# Shaping a nanobody against a durum wheat Dicer-fold protein

A tryptophan sits beside a histidine in a loop of the target, offering a broad aromatic surface in a site otherwise built largely from helices. The target is a Dicer dsRNA-binding fold domain-containing protein from durum wheat (Triticum turgidum subsp. durum), possibly just one domain of it. The binder is a 117-residue nanobody. All structures and binding effects here are computed estimates, and only experiments could confirm them.

Target sequence: MTEVTNSSCFGDGDQSITNRKKLREALLRQCKELDLICHGAHWILPRYTVLPSVSDGMYHASVRLRCLDFDMSLTGGLRPTPYEAKCSAAANMILELHKKAEEQEE

Starting nanobody: QVQLQESGGGLVQPGGSLRLSCAASGSSVSRNTMGWYRQAPGKQRELVAAISRRGNTEYADSVKGRFTISRDNAKNTVYLQMNSLKPEDTAVYYCTARSLSRFAMYWGQGTQVTVSS

The predicted pose of the binder on its target:
Amino acid sequence: MTEVTNSSCFGDGDQSITNRKKLREALLRQCKELDLICHGAHWILPRYTVLPSVSDGMYHASVRLRCLDFDMSLTGGLRPTPYEAKCSAAANMILELHKKAEEQEE
Amino acid sequence: QVQLQESGGGLVQPGGSLRLSCAASGSSVSRNTMGWYRQAPGKQRELVAAISRRGNTEYADSVKGRFTISRDNAKNTVYLQMNSLKPEDTAVYYCTARSLSRFAMYWGQGTQVTVSS
Repeated sequence: MTEVTNSSCFGDGDQSITNRKKLREALLRQCKELDLICHGAHWILPRYTVLPSVSDGMYHASVRLRCLDFDMSLTGGLRPTPYEAKCSAAANMILELHKKAEEQEE
Repeated sequence: QVQLQESGGGLVQPGGSLRLSCAASGSSVSRNTMGWYRQAPGKQRELVAAISRRGNTEYADSVKGRFTISRDNAKNTVYLQMNSLKPEDTAVYYCTARSLSRFAMYWGQGTQVTVSS
């Protein structure tokens, strides 16, 4: 063996790529999760706006959720694609919805 | 688990009035956004009226000024007062409860309202 386990086969590159893929897949599920929340609550589906990039090749998005109880707009983080930017905004909206749900349980 | 039971539907002549009631159990009406939807034959279900937890109301344009949603927290009941009824108001009316904490909407079985000469 060239000891490739630490640099080629099992090195930081391989683990880093796998971690980035897992994180990206988790992020992409957030768009679907927000849609499921809206369908379950019978809300109008979220409305997204892709915002101008502050840096070349990057995107961020805003998501708006409007119902009788609230009207919220939140912006996600910078992401390399418009869809990932939408899902970053969705993730932030999901967190805010859980926060509002906890406040109203009191 | 929220359970909703509608009552008060029936046959009424144009220009008449009807009051629908929705008794809730399994959750307080004060903790949910409560509403009424209707579905006419061959049409999609549509929002008629809603009342938020804080008491803010919303109405479909077609019923504004004629219908009033209200609730009685002590009786755990929501009402829809329907005045100046028109044949186009003929539909099955469903009571709804929207739970923020469960991200879900609960539906009653519906009550028929028929406006006809």

Numbering runs sequentially along each chain, without an antibody scheme. Substitutions are always in the binder, and each variant is built from, and compared with, the best design so far.

## CDR3 and the neighbouring loops

What do L100→F and F103→V do to CDR3? The starting design has no reliable placement on the target, so neither original residue has known partners. The variant comes out behind in the prediction and is dropped. Its placement is also uncertain, leaving no contacts to explain the result.

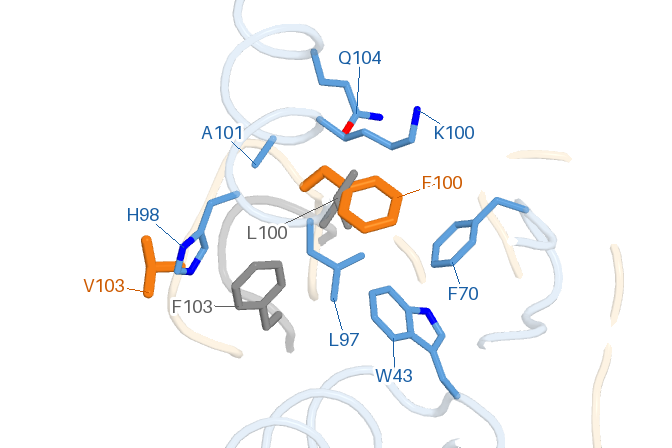
L100→F and F103→V near target W43, L97 and Q104, with old side chains gray, new ones orange and target residues blue. Here and below, any dashes link polar atoms that lie close in one sampled model; a bond that most other predictions lack is treated as absent in the text.

How does M105→Q, also in CDR3, compare? The methionine likewise has no assignable contacts. Predicted affinity decreases, so it stays. Glutamine is similar in length but more polar; with neither design convincingly docked, the cause remains open.

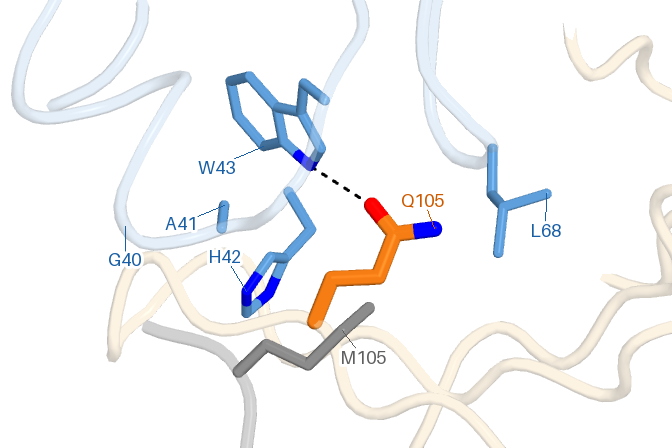
M105→Q with target G40, A41, H42 and W43.

What follows from S28→I in CDR1 with S52→N and R53→L in CDR2? Again, the old residues have no established partners. This variant outperforms the start in silico, and all three substitutions are carried forward. A credible complex now appears: N52 rests against target L68 and hydrogen-bonds to its backbone, L53 grazes target Q104, and I28 makes no lasting contact. The asparagine's amide may help fix the orientation, but its share cannot be separated from the others.

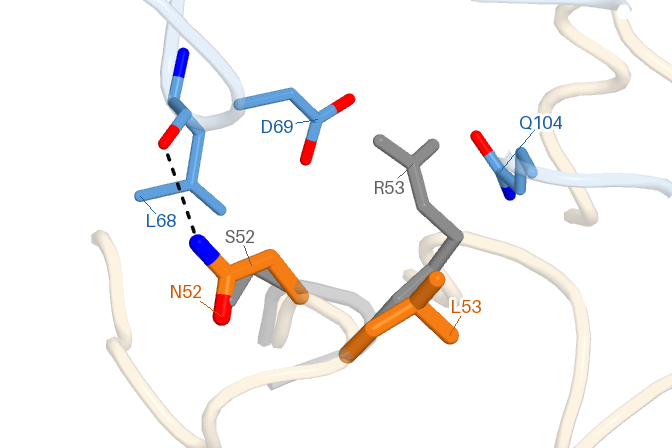
R53→L and S52→N with target L68, D69 and Q104.

## Around target A41 and L68

What is the effect of I51→M in CDR2 with R98→V and F103→H in CDR3? I51 only brushes target L68. R98 hydrogen-bonds to the backbone of target A41 and lies against A41 and W43. F103 nestles against target I37, L97 and H98, while its backbone bonds to that of A41. The variant is a far poorer predicted binder, with no dependable placement. Valine has no side-chain hydrogen-bond donor and histidine is more polar than phenylalanine, so either could contribute.

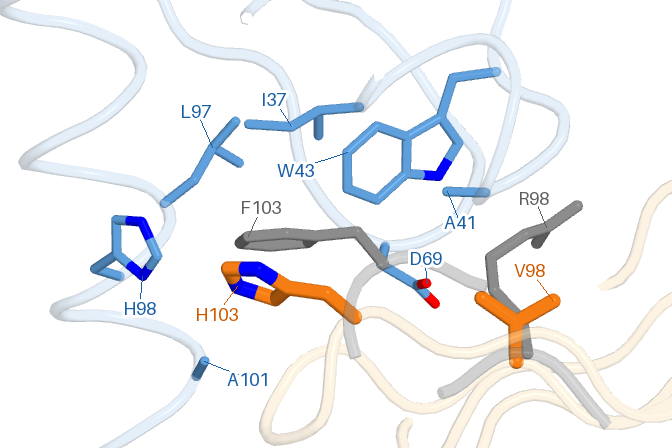
F103→H and R98→V, laid onto the earlier design's pose, with target I37, A41, W43 and L97.

What about S99→R alone? This CDR3 serine has no persistent contact with the target. The substitution is predicted to impair binding severely, and the docking becomes uncertain. The serine's contacts offer no explanation, though a long, charged side chain may be hard to accommodate in these surroundings.

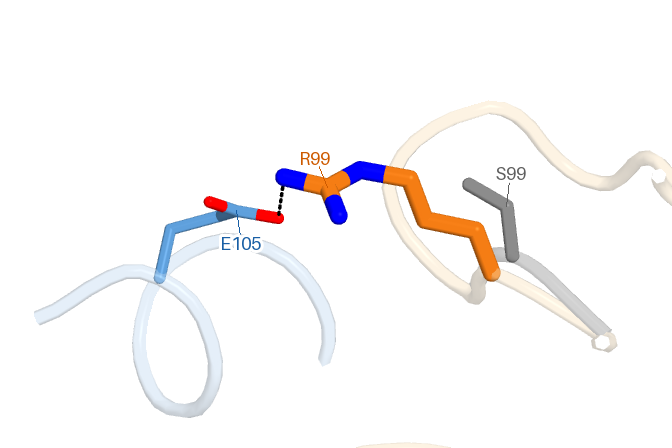
S99→R with target E105.

How do N32→L in CDR1 and N52→S and R54→G in CDR2 fare together? N32 skims target Q104, N52 holds the backbone of target L68, and R54 has no regular partner. Predicted affinity decreases sharply, and no trustworthy complex remains. Serine may be too short to replace the asparagine's bond, but any of the three could be responsible.

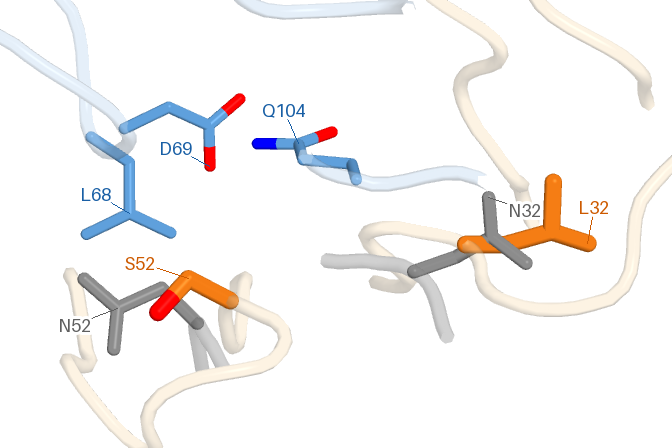
N52→S and N32→L with target L68, D69 and Q104.

Does R98→K matter, given that it keeps the positive charge? The arginine touches target A41 and W43 and bonds to the A41 backbone. Lysine underperforms in silico and leaves the placement in doubt. Charge alone appears insufficient, and the geometry of the hydrogen-bonding group may count for more.

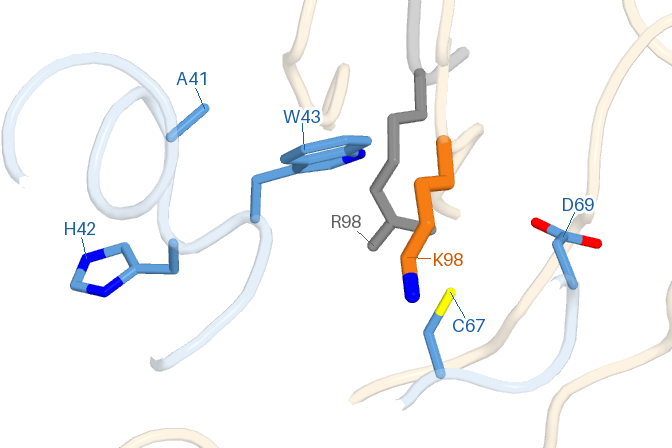
R98→K with target A41, H42 and W43.

What happens when CDR3 takes R98→T, L100→W and A104→P? Besides R98's hold on target A41, this involves L100, which fits against target W43, K100, A101 and Q104, and A104, which lightly meets target G40 and A41. The variant comes out far behind in the prediction, without a settled orientation. Tryptophan could crowd the leucine's space, proline could distort the loop, and threonine could miss the backbone bond.

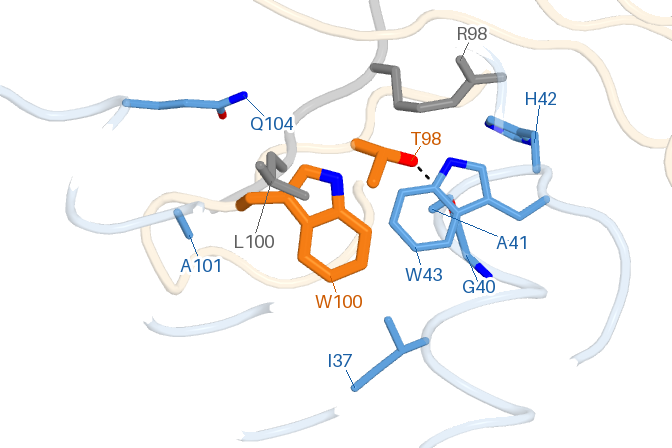
L100→W and R98→T with target A41, W43, A101 and Q104.

Where does T33→N in CDR1 lead when joined by R98→V and F103→L? T33 hydrogen-bonds to target D69, R98 to target A41, and F103 covers target I37, L97 and H98. The combination is predicted to impair binding greatly and cannot be placed reliably. Several anchors change at once, so the loss cannot be assigned to one.

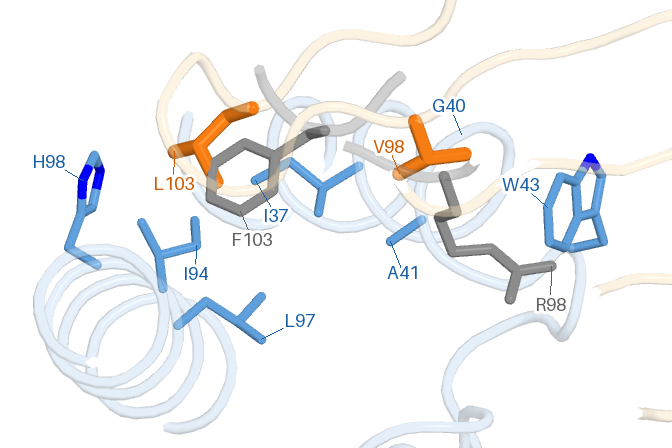
F103→L and R98→V with target I37, A41, L97 and H98.

And F103→V by itself? The phenylalanine ring spans the largely nonpolar patch of target I37, L97 and H98. Predicted affinity decreases steeply, and the complex loses its definition. Valine is hydrophobic too, so the likely shortfall is size and shape: a short, branched side chain cannot cover the same surface.

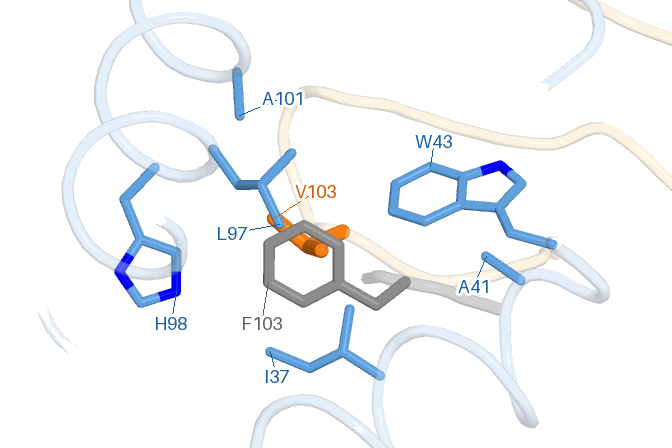
F103→V with target I37, L97 and H98.

What comes of N52→G, R98→L and F103→H? The original residues engage target L68, A41 with W43, and the I37 patch, respectively. This is a much poorer predicted binder, with no convincing docking. Glycine and leucine forfeit side-chain hydrogen bonds, and histidine puts a smaller, polar ring on a greasy surface; all may play a part.

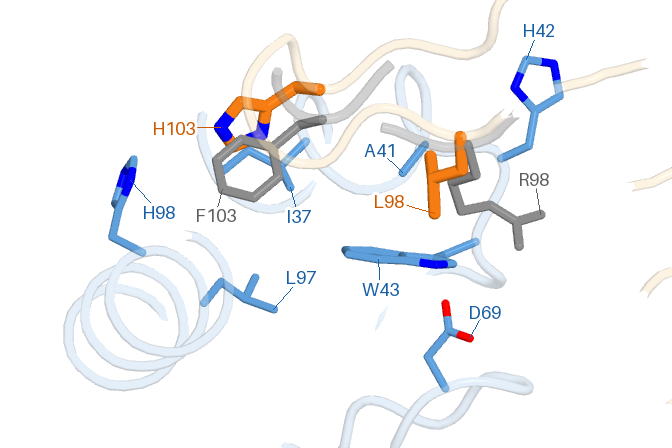
F103→H and R98→L, laid onto the earlier design's pose, with target I37, A41, W43 and L97.

How does N52→S combine with R98→K? Both original side chains bond to the target's backbone, at L68 and A41 respectively. The pair underperforms heavily in silico, and its position is unresolved. The setback exceeds that of R98→K alone, suggesting that the asparagine at 52 makes its own contribution.

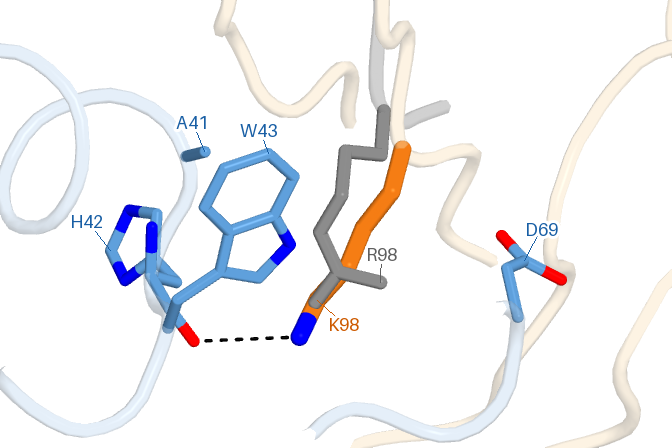
R98→K with target A41, H42, W43 and D69.

## Where CDR1 meets CDR3

What results from pairing N32→L with S99→R? N32 makes only glancing contact with target Q104, and S99 has no stable partner. The variant comes out ahead in the prediction and becomes the best design so far. L32 now presses against target Q104, and R99 forms a salt bridge with target E105. Binder I28 settles onto both target residues and binder R31 onto Q104, although binder M105 loses a backbone bond to target G40.

Both substitutions appeared earlier in variants that fell far behind, S99→R on its own. The arginine's effect therefore depends on its neighbour. Leucine may seat CDR1 against the helix in a way that lets the opposite charges meet.

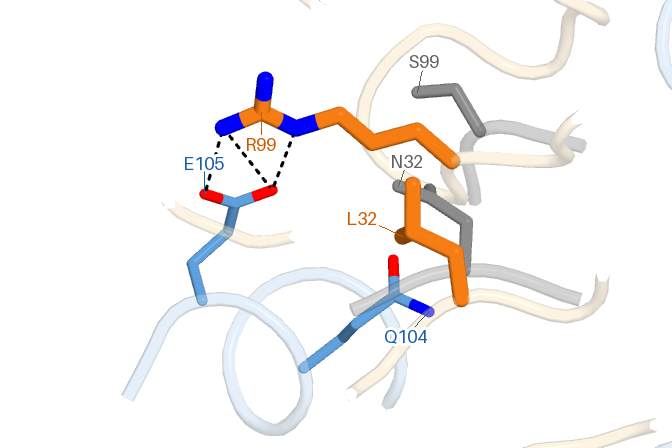
S99→R and N32→L with target Q104 and E105.

Does the isomer swap I28→L make a difference? The isoleucine lies across target Q104 and E105. Predicted affinity is essentially unchanged, and I28 is retained. Leucine touches only E105, and binder S101 loses its hydrogen bond to that residue, so these particular contacts seem to have some leeway.

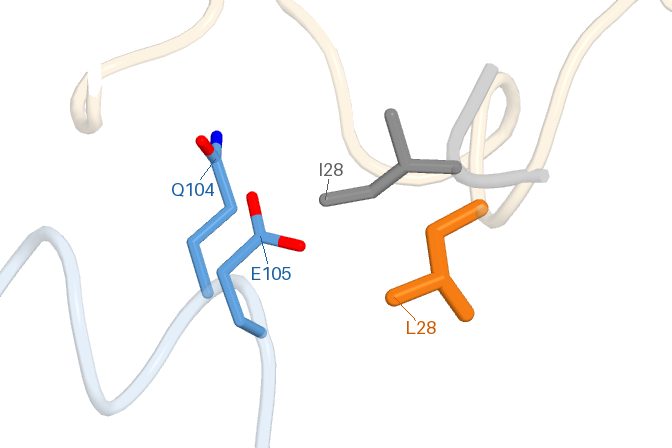
I28→L with target Q104 and E105.

How about L32→V? The leucine leans on target Q104. Valine is predicted to impair binding drastically, leaving no secure placement, and is discarded. It probably lacks the reach to do the same. With R99 present, both valine and asparagine at 32 fare badly, which points to a need for nonpolar character and length together.

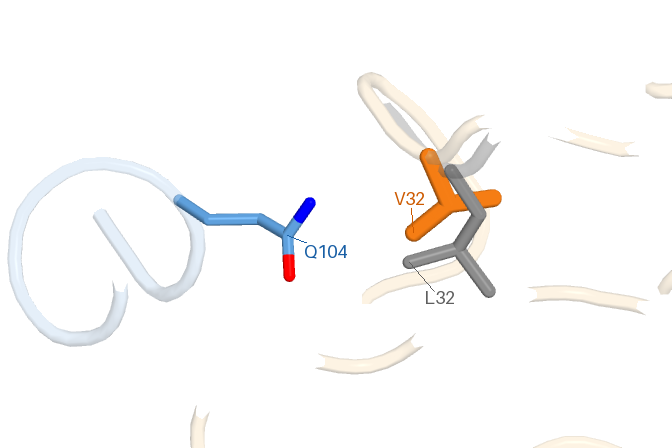
L32→V with target Q104.

## The loop beside target A41

What does R98→N do? The arginine bonds to the backbone of target A41 and rests on A41 and W43. The variant is a better predicted binder, and the substitution is kept. N98 preserves the backbone bond while giving up the packing. Binder M105 regains its backbone bond to target G40, and binder F103 loses its own to A41. A compact amide may supply the useful hydrogen bond while letting CDR3 settle differently. Neither length nor positive charge seems essential, consistent with the lysine result.

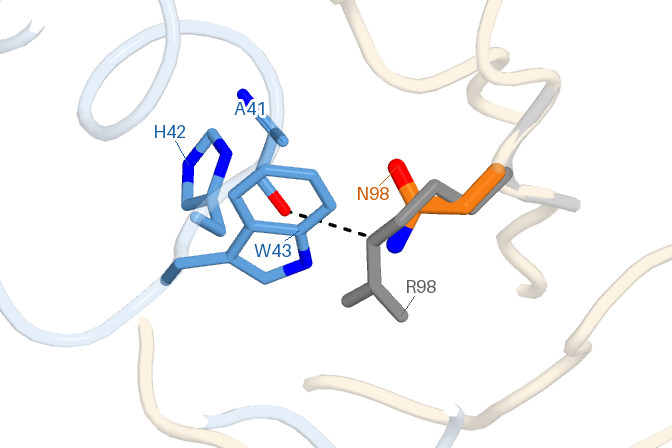
R98→N with target A41, H42 and W43.

## What the target wants

The best design overall carries S28→I, N32→L, S52→N, R53→L, R98→N and S99→R. It comes out far ahead of the start in the prediction, with moderate confidence in the modelled interface.

Final nanobody: QVQLQESGGGLVQPGGSLRLSCAASGSIVSRLTMGWYRQAPGKQRELVAAINLRGNTEYADSVKGRFTISRDNAKNTVYLQMNSLKPEDTAVYYCTANRLSRFAMYWGQGTQVTVSS

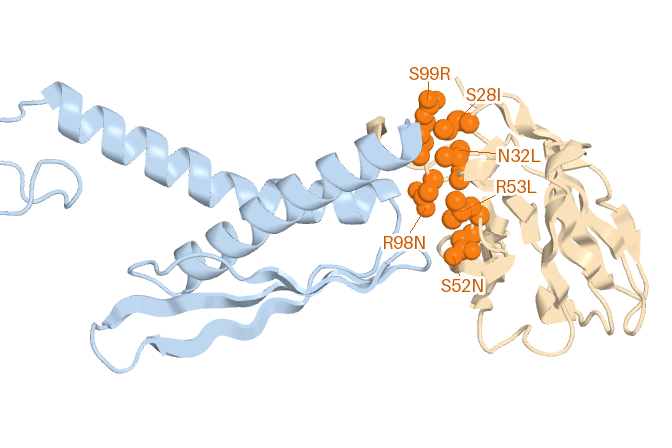
The final complex, with the target pale blue, the binder pale orange and side chains that differ from the start as orange spheres.

The predictions favor a large hydrophobic ring at binder position 103, with phenylalanine covering target I37, L97 and H98. Binder L100 fills the space by target W43, K100, A101 and Q104, while binder Y37, M105 and W107 meet target H42, although these contacts are less directly tested.

Around that core, the predictions favor well-placed hydrogen bonds: asparagines at binder 52 and 98 for the backbones of target L68 and A41, and binder T33 for target D69. At target Q104 and E105, they favor binder L32 and R99 as a pair, supported by R31, S101 and either isoleucine or leucine at 28.

They argue against shrinking binder F103 or L32 to valine, shortening N52, placing lysine at 98, or introducing R99 without leucine at 32.